Designing an antibody Fv against HprK-related kinase A

How does an antibody grip a largely helical surface where acidic and basic side chains lie close together among small nonpolar ones? This site on HprK-related kinase A, from Pseudomonadota, poses that problem: a charge that suits one target residue may repel its neighbour. Nothing here is measured in a laboratory; every structure and outcome is computed.

Target sequence: MSSLAGTVSALAPDVFAERLREGLGLRIGPFDFRLRVRVPGLAHALHSLYGAHPVLDDERVFHGHVSLDEVRARWPGSPRRVRFRVDGRRPHEDRPIGHALAVLEWGLNLVIALRFHGWLLLHAAVLERDGRALVMPAMPGHGKTTLCAALAHRGWRLLSDEFGIVRPGSTDFVPLPRPMP

Starting design: VH: DVQLQESGPSLVKPSQTLSLTCSVTGDSITDGSWSWIRKFPGNRLEYMGYVFYNGSTAYNPSLKSRISITRDTSKNQYYLDLNSVTTEDTATYYCANTLRGYWGQGTLVTVSA VL: DIVLTQSPATLSVTPGNSVSLSCRASQSVGIYLHWYQQKSHESPRLLIKFATRRMSGIPSRFSGSGSGTDFTLSINSVETEDFGMYFCQQVLTSNSTFGGGTKLEIK

Modelled complex:
Amino acid sequence: MSSLAGTVSALAPDVFAERLREGLGLRIGPFDFRLRVRVPGLAHALHSLYGAHPVLDDERVFHGHVSLDEVRARWPGSPRRVRFRVDGRRPHEDRPIGHALAVLEWGLNLVIALRFHGWLLLHAAVLERDGRALVMPAMPGHGKTTLCAALAHRGWRLLSDEFGIVRPGSTDFVPLPRPMP
Amino acid sequence: DVQLQESGPSLVKPSQTLSLTCSVTGDSITDGSWSWIRKFPGNRLEYMGYVFYNGSTAYNPSLKSRISITRDTSKNQYYLDLNSVTTEDTATYYCANTLRGYWGQGTLVTVSA
Amino acid sequence: DIVLTQSPATLSVTPGNSVSLSCRASQSVGIYLHWYQQKSHESPRLLIKFATRRMSGIPSRFSGSGSGTDFTLSINSVETEDFGMYFCQQVLTSNSTFGGGTKLEIK
Repeated sequence: MSSLAGTVSALAPDVFAERLREGLGLRIGPFDFRLRVRVPGLAHALHSLYGAHPVLDDERVFHGHVSLDEVRARWPGSPRRVRFRVDGRRPHEDRPIGHALAVLEWGLNLVIALRFHGWLLLHAAVLERDGRALVMPAMPGHGKTTLCAALAHRGWRLLSDEFGIVRPGSTDFVPLPRPMP
Repeated sequence: DVQLQESGPSLVKPSQTLSLTCSVTGDSITDGSWSWIRKFPGNRLEYMGYVFYNGSTAYNPSLKSRISITRDTSKNQYYLDLNSVTTEDTATYYCANTLRGYWGQGTLVTVSA
Repeated sequence: DIVLTQSPATLSVTPGNSVSLSCRASQSVGIYLHWYQQKSHESPRLLIKFATRRMSGIPSRFSGSGSGTDFTLSINSVETEDFGMYFCQQVLTSNSTFGGGTKLEIK
């Protein structure tokens, strides 16, 4: 058994980056992902954000194989873009490179949501206070981020900024895993 | 193909600063980590430190007070400055990306009065 | 610092025979160990990364094994071009370290 008992923070940043280019097992909550990231500069942020998460050996079955790659520019001056894939498929169009971290985190949450069979997936921000949930649908142009920030300053805890998961027959929301700030 | 080439003086006087340049072709130093390693007489290798894609660095603690690794991404070059050298700094200096297996040819630097 | 101890310091072998080179770490480095070959007047050549992953272009007679603190580089049927120095490097930490080397020489 090849044991990688440590977390991301136990790896030097450059080693972590190279593992990500080749494919790295990472445990997020109850889910085991294989991540391949080939986007300049992103590995450093991920090293910090996922520092406490367990790194997994390569010889296991993963819940999802996730990749994020910079798309080669077709012409000089073309906008730099990133491409997300899960299990070899592209669930959405390429995104601006400045959104790379958000795209990856969104993609990981999407995989988690897809693996919660039988649960409802709401495209909404969900905040909590005193055991109550506030659901804010993700409608374009509605100032959701500004309102979430204001509510957080007033004692609301953000459960999810993209998806709420509800068990069928329940009004309780399941928190989505998040990297440490 | 990726090539790394060290350049700089082969003789440095004690107490001065050793300055070397690594010129990289075939890959961009804005991706990955780019390091300096030295080999002492007697075949002992020492990892000196690296500069990462974003300009952040990590240094061997034994050298931290004397070492600086910098870069110029427009020239695709990165640099070693080692201050206050002594004869014990005599070594062959390599630039390398050790995680990808790229090594320069090495340059012998002698520190002598 | 994580100390890497390579043994033996010198290994004499007749071409065609197989050898094993040892690298032991003072504390666990997981799989984060590299193996290099360095011939006279040449730069180090990365043979094996992350304990077991043979680099492209490296002959199949080279293989790496081990994890944690004990690592082995094996060379099946040594060829004359294999003689030279062999080094291990731990790459777990930012303060990376090298072993003292094993000289492989003709018997």

Numbering is sequential along each chain, with no antibody scheme applied. Binder residues are marked VH or VL, and all others belong to the target. Each candidate is built on and compared with the working design, the best so far, which at first is the starting design.

Is swapping VH phenylalanine 52 to tyrosine predicted to let the binder engage the target more strongly?

Result: No, about as strongly. In CDR-H2, the phenylalanine rests against Pro13, Asp14 and Ala17. Tyrosine leaves Ala17 but adds a hydrogen bond to the Pro13 backbone, apparently an even trade. The phenylalanine stays.

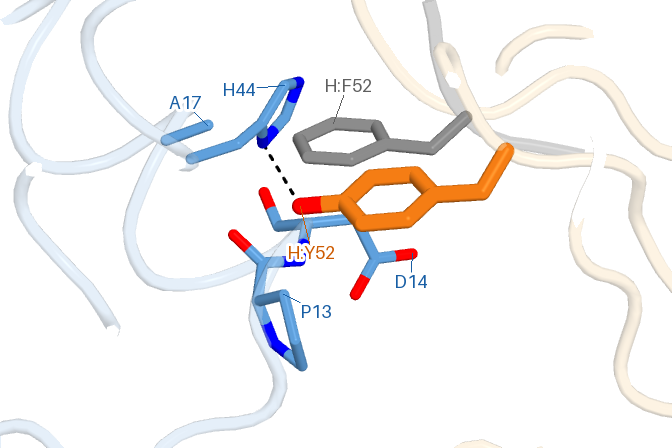
VH phenylalanine 52 (gray) to tyrosine (orange), with target Pro13, Asp14, Ala17 and His44 (blue). These views use one predicted model apiece and draw its polar contacts as dashes; the description keeps to bonds found in a majority of the models.

Is the candidate with VH phenylalanine 52 to asparagine and VL phenylalanine 50 to glutamate predicted to improve on the working design?

Result: No, a step backward. Polar groups replace the VH ring beside Pro13, Asp14 and Ala17 and the CDR-L2 ring against Arg19. Lost nonpolar surface may be the cause, but the candidate cannot be placed reliably, and neither swap can be blamed alone. Both are dropped.

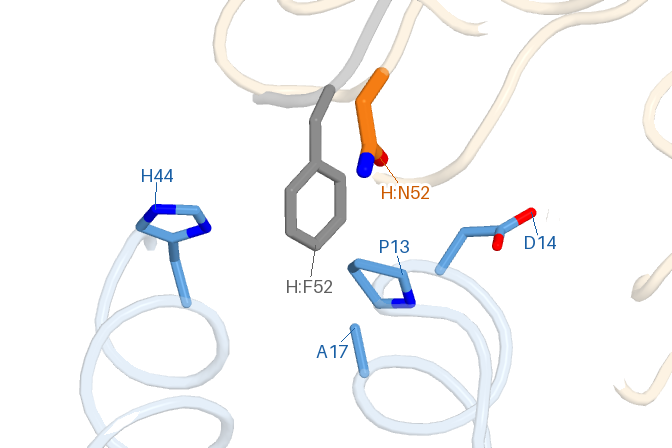
VH phenylalanine 52 to asparagine, with target Pro13, Asp14, Ala17 and His44.

Does VH tyrosine 53 to isoleucine enhance predicted binding?

Result: No, it is essentially unaltered. This CDR-H2 tyrosine touches Gly41 and His44 and hydrogen-bonds to the Gly41 backbone. Isoleucine only leans on Gly41, while elsewhere VL Arg53 is no longer near the like charge of Arg34. The ring and hydroxyl seem dispensable here, but the swap is not kept.

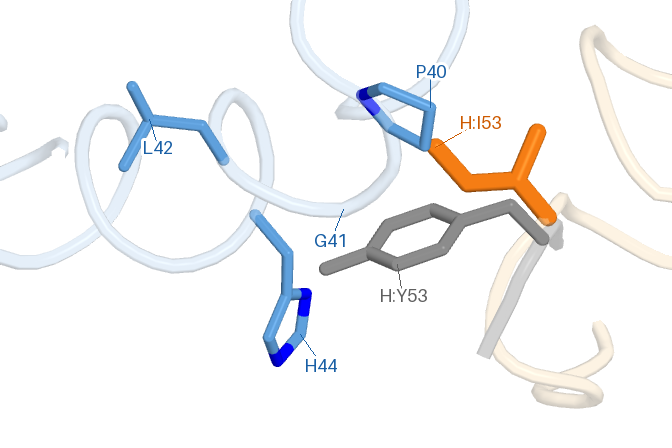
VH tyrosine 53 to isoleucine, with target Pro40, Gly41, Leu42 and His44.

Does modelled binding survive VL arginine 53 to lysine intact?

Result: Yes, intact. The CDR-L2 arginine forms salt bridges with Glu22 and Asp58 but sits near the positive Arg19 and Arg34. Lysine keeps only the Glu22 bridge, so lost attraction and relieved repulsion may cancel. The arginine remains.

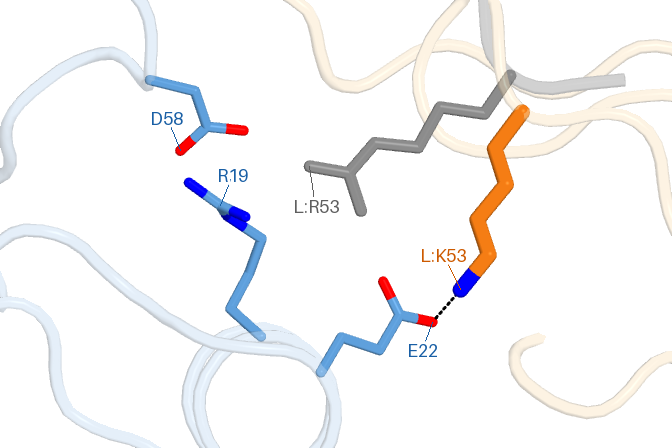
VL arginine 53 to lysine, with target Arg19, Glu22 and Asp58.

Is predicted binding gained or reduced with VL leucine 92 to tyrosine?

Result: Gained. The CDR-L3 leucine offers only a backbone-to-backbone hydrogen bond with Ala12. Tyrosine preserves it and lies against Ala10 and Leu11, plausibly covering nonpolar surface that leucine misses. VL Ile31 and VL Tyr32 also reach Asp57, while VH Tyr53 loses its packing against His44 and VL Arg53 its bridge to Asp58. This becomes the working design.

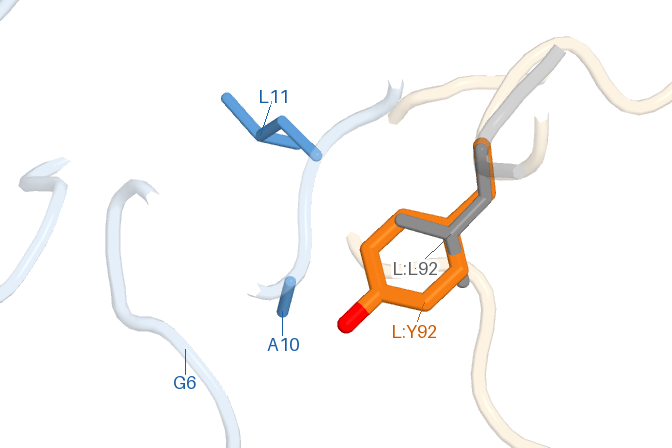
VL leucine 92 to tyrosine, with target Gly6, Ala10 and Leu11.

Do VH leucine 99 to phenylalanine and VL lysine 49 to histidine together impair computed binding?

Result: Yes, it is impaired. The CDR-H3 leucine fits against Asp14, Val15 and Glu18, and phenylalanine gives up Glu18. The framework lysine bridges to Glu18 and Glu22, whereas the shorter, mostly neutral histidine finds no lasting partner. The binder shifts, and VH Ser33, VH Tyr50 and VH Phe52 stop packing against Asp14. Added bulk, lost charge or both could be responsible, and neither swap is kept.

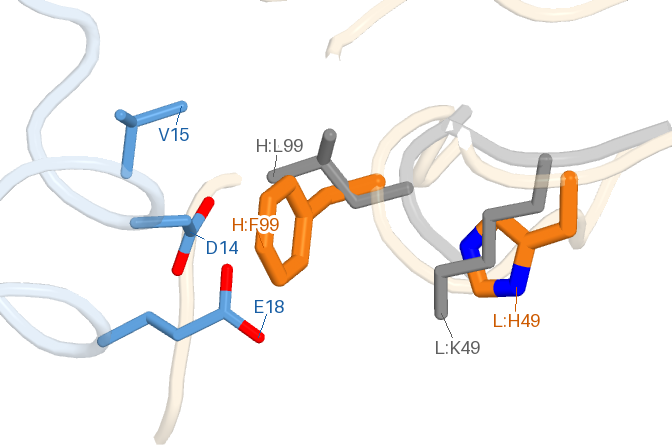
VH leucine 99 to phenylalanine and VL lysine 49 to histidine, with the old binder laid onto the new pose beside target Asp14, Val15 and Glu18.

Is VH asparagine 97 to tryptophan expected to let the binder engage the target more strongly?

Result: Yes, more strongly. Neither side chain at this CDR-H3 position touches the target consistently, so direct contacts do not explain the gain. Tryptophan may instead adjust how the loops sit: VH Asn54 now hydrogen-bonds to His44, and VH Arg100 and VL Phe50 settle against Glu18 as VH Leu99 leaves it. The swap is carried forward.

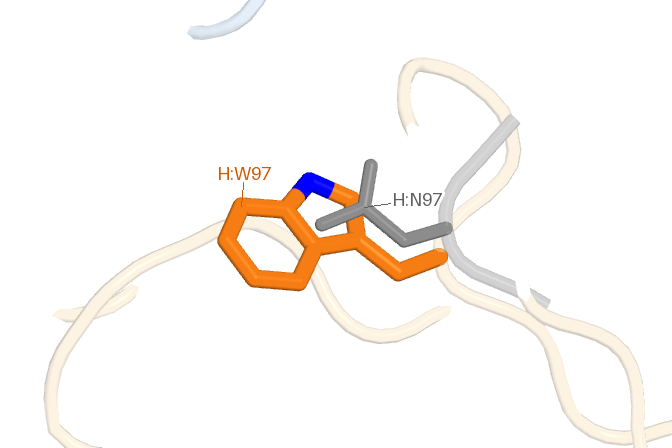
VH asparagine 97 to tryptophan, with no target residue near enough to draw.

Is the candidate with VH tyrosine 53 to phenylalanine and VH arginine 100 to glutamate a predicted improvement?

Result: No, a large step backward. Phenylalanine still touches Gly41 but lacks the tyrosine's hydrogen bonds to the Gly41 and His44 backbones, and the bond from VH Asn54 to His44 also goes. In CDR-H3, glutamate turns a salt bridge with Glu18 into a meeting of negative charges. That reversal seems the likelier cause, though this candidate cannot separate the swaps. Both are discarded.

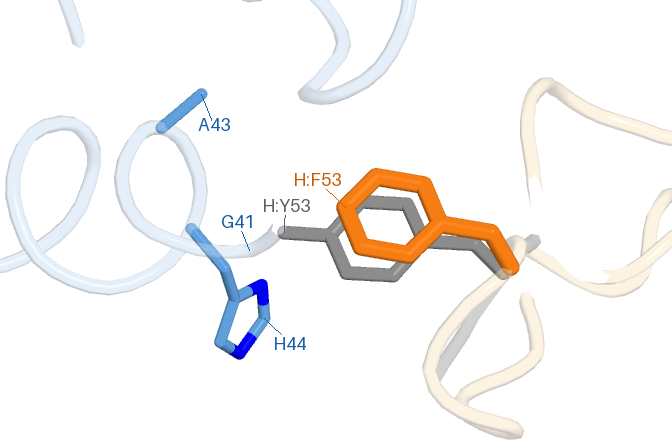
VH tyrosine 53 to phenylalanine, with target Gly41, Ala43 and His44.

Does VH leucine 99 to phenylalanine on its own enhance modelled binding?

Result: No, it greatly reduces it. The ring retains leucine's contacts with Asp14 and Val15 and adds Glu18. However, VH Arg100 no longer packs against Glu18, VL Phe50 leaves Val15, and VL Tyr92 loses its backbone bond to Ala12. The larger side chain probably crowds the interface, and leucine stays.

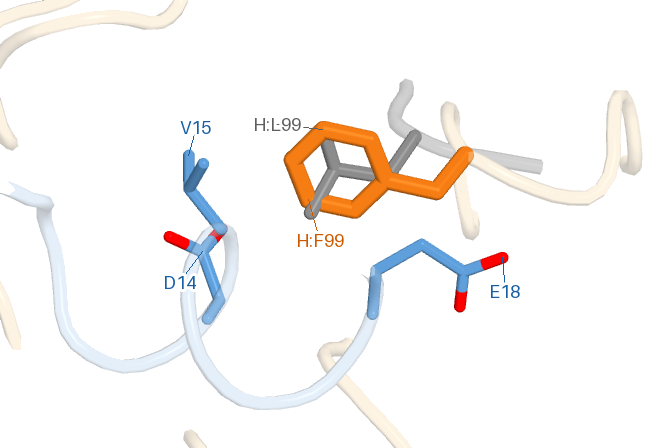
VH leucine 99 to phenylalanine, with target Asp14, Val15 and Glu18.

Does predicted binding survive VH phenylalanine 52 to glutamate intact?

Result: No, it weakens. Glutamate gives up the ring's contact with Pro13 and Asp14 and hydrogen-bonds to His44. VH Tyr53 and VH Asn54 lose their own bonds to that histidine, although the tyrosine now rests against it. Trading a ring for an acid near Asp14 is plausibly unfavorable, and the working design is unchanged.

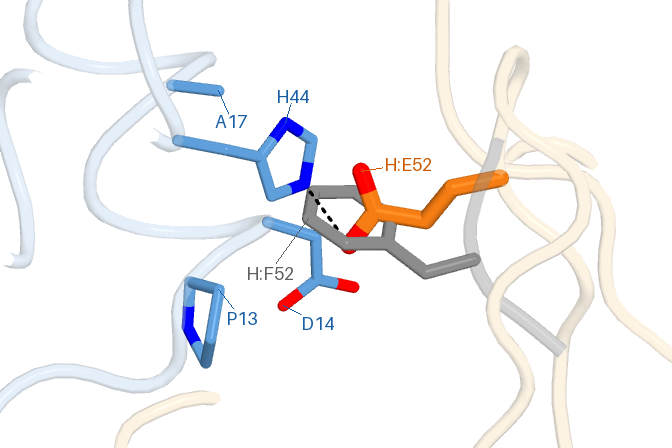
VH phenylalanine 52 to glutamate, with target Pro13, Asp14, Ala17 and His44.

Is computed binding gained or reduced with VL tyrosine 92 to tryptophan?

Result: Sharply reduced. The bulkier indole may not fit where tyrosine meets Ala10 and Leu11 and bonds through its backbone to Ala12. No dependable arrangement of the complex emerges, so this remains a guess. The candidate is set aside.

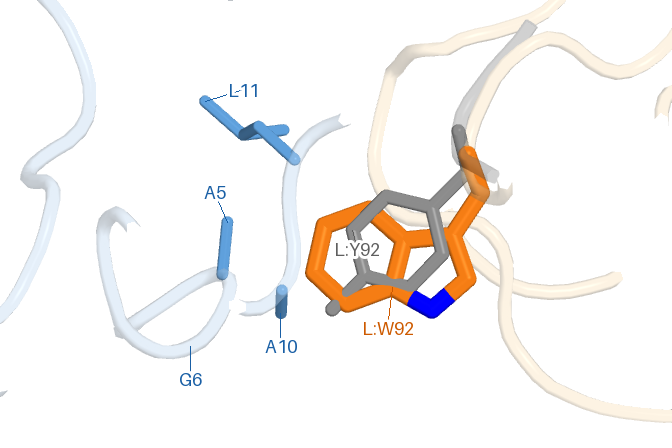
VL tyrosine 92 to tryptophan, with target Ala5, Gly6, Ala10 and Leu11.

Does VL tyrosine 92 to phenylalanine impair predicted binding?

Result: Yes, it is impaired. Only the hydroxyl is removed, yet the residue loses Ala10 and the backbone bond to Ala12, retaining just Leu11. The hydroxyl shows no bond of its own to the target, so it may help by positioning the ring and loop. Tyrosine is retained.

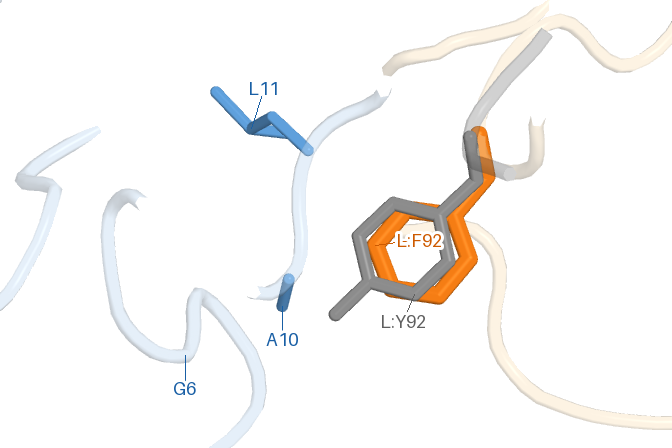
VL tyrosine 92 to phenylalanine, with target Gly6, Ala10 and Leu11.

Is VH arginine 100 to glutamine expected to make the binder engage the target more strongly?

Result: No, far less strongly. Glutamine hydrogen-bonds to Glu18 and removes a positive charge from beside Arg21, but forfeits arginine's salt bridge and packing with Glu18. That pairing appears to outweigh the nearby repulsion, which also fits the earlier glutamate candidate. Arginine stays.

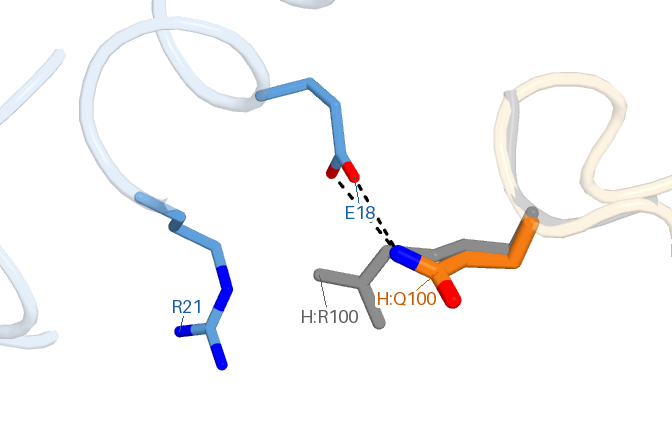
VH arginine 100 to glutamine, with target Glu18 and Arg21.

Is VL phenylalanine 50 to arginine predicted to improve on the working design?

Result: No, a large step backward. The ring spans Val15, Glu18 and Arg19. A neutral face may suit this patch of mixed charge, where arginine could be repelled by Arg19 and the earlier glutamate by Glu18. The candidate's placement is too uncertain to confirm this, and it is dropped.

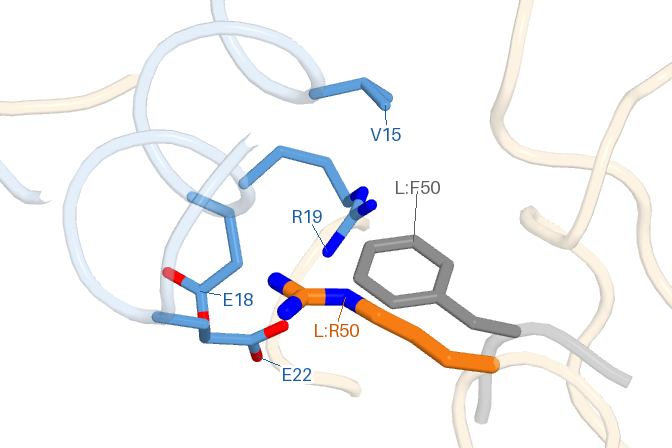
VL phenylalanine 50 to arginine, laid onto the earlier design's pose, with target Val15, Glu18, Arg19 and Glu22.

Does combining VH phenylalanine 52 to glutamate with VL serine 96 to arginine enhance predicted binding?

Result: Yes, it enhances it. The CDR-L3 serine has no regular target partner, whereas arginine forms a salt bridge with Asp14. The glutamate lies against Pro13 and Asp14 as the ring does, despite the like charge. VH Tyr53 exchanges Gly41 for packing against His44, VH Tyr50 leaves Asp14, and VL Ile31 meets Arg19. Since the glutamate alone sets back this same working design, the arginine appears to drive the gain, perhaps partly by offsetting the neighbouring acids. Both swaps are kept.

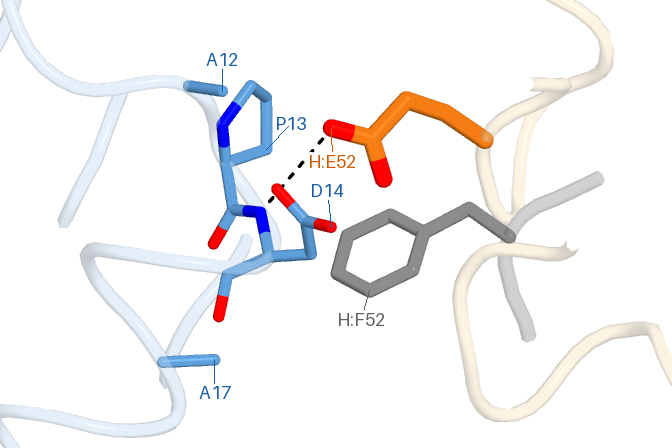
VH phenylalanine 52 to glutamate, with target Ala12, Pro13, Asp14 and Ala17.

This last candidate is the best overall, carrying VH Glu52, VH Trp97, VL Tyr92 and VL Arg96. It is predicted to bind far better than the starting design, with moderate confidence in the modelled interface.

Final design: VH: DVQLQESGPSLVKPSQTLSLTCSVTGDSITDGSWSWIRKFPGNRLEYMGYVEYNGSTAYNPSLKSRISITRDTSKNQYYLDLNSVTTEDTATYYCAWTLRGYWGQGTLVTVSA VL: DIVLTQSPATLSVTPGNSVSLSCRASQSVGIYLHWYQQKSHESPRLLIKFATRRMSGIPSRFSGSGSGTDFTLSINSVETEDFGMYFCQQVYTSNRTFGGGTKLEIK

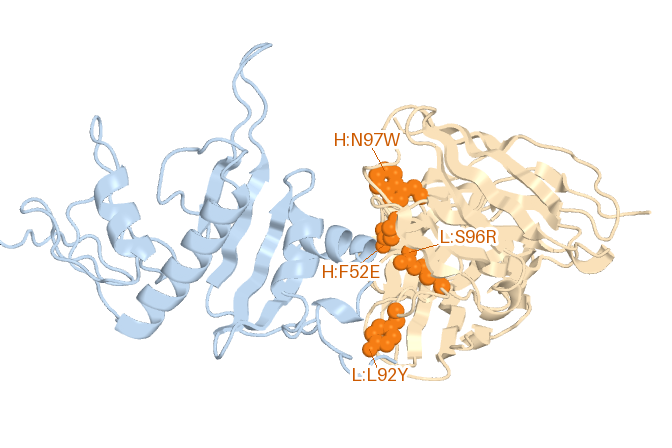
The final complex, with the target pale blue, the binder pale orange and the changed side chains as orange spheres.

What does this target want from a binder? The predictions favor positive side chains facing its helical acids: VL Arg96 at Asp14 and VH Arg100 at Glu18. VL Lys49 bridges to Glu18 and Glu22, though its contribution is never isolated, and either arginine or lysine serves at VL 53. Around these charges they favor closely fitted, uncharged side chains: leucine at VH 99, phenylalanine at VL 50 and tyrosine at VL 92, although that tyrosine is not among the final model's steady contacts. Tryptophan at VH 97 seems to help indirectly, and VH 53 tolerates isoleucine. VH Ser33, VL Ile31, VL Tyr32 and VL Val91 also line the interface but are untested.

The predictions disfavor removing the positive charge at VH 100, placing a charge at VL 50, enlarging VH 99 to phenylalanine, and replacing VL Tyr92 with tryptophan or phenylalanine. At VH 52, phenylalanine and tyrosine fare alike, while glutamate comes out ahead only in the company of VL Arg96.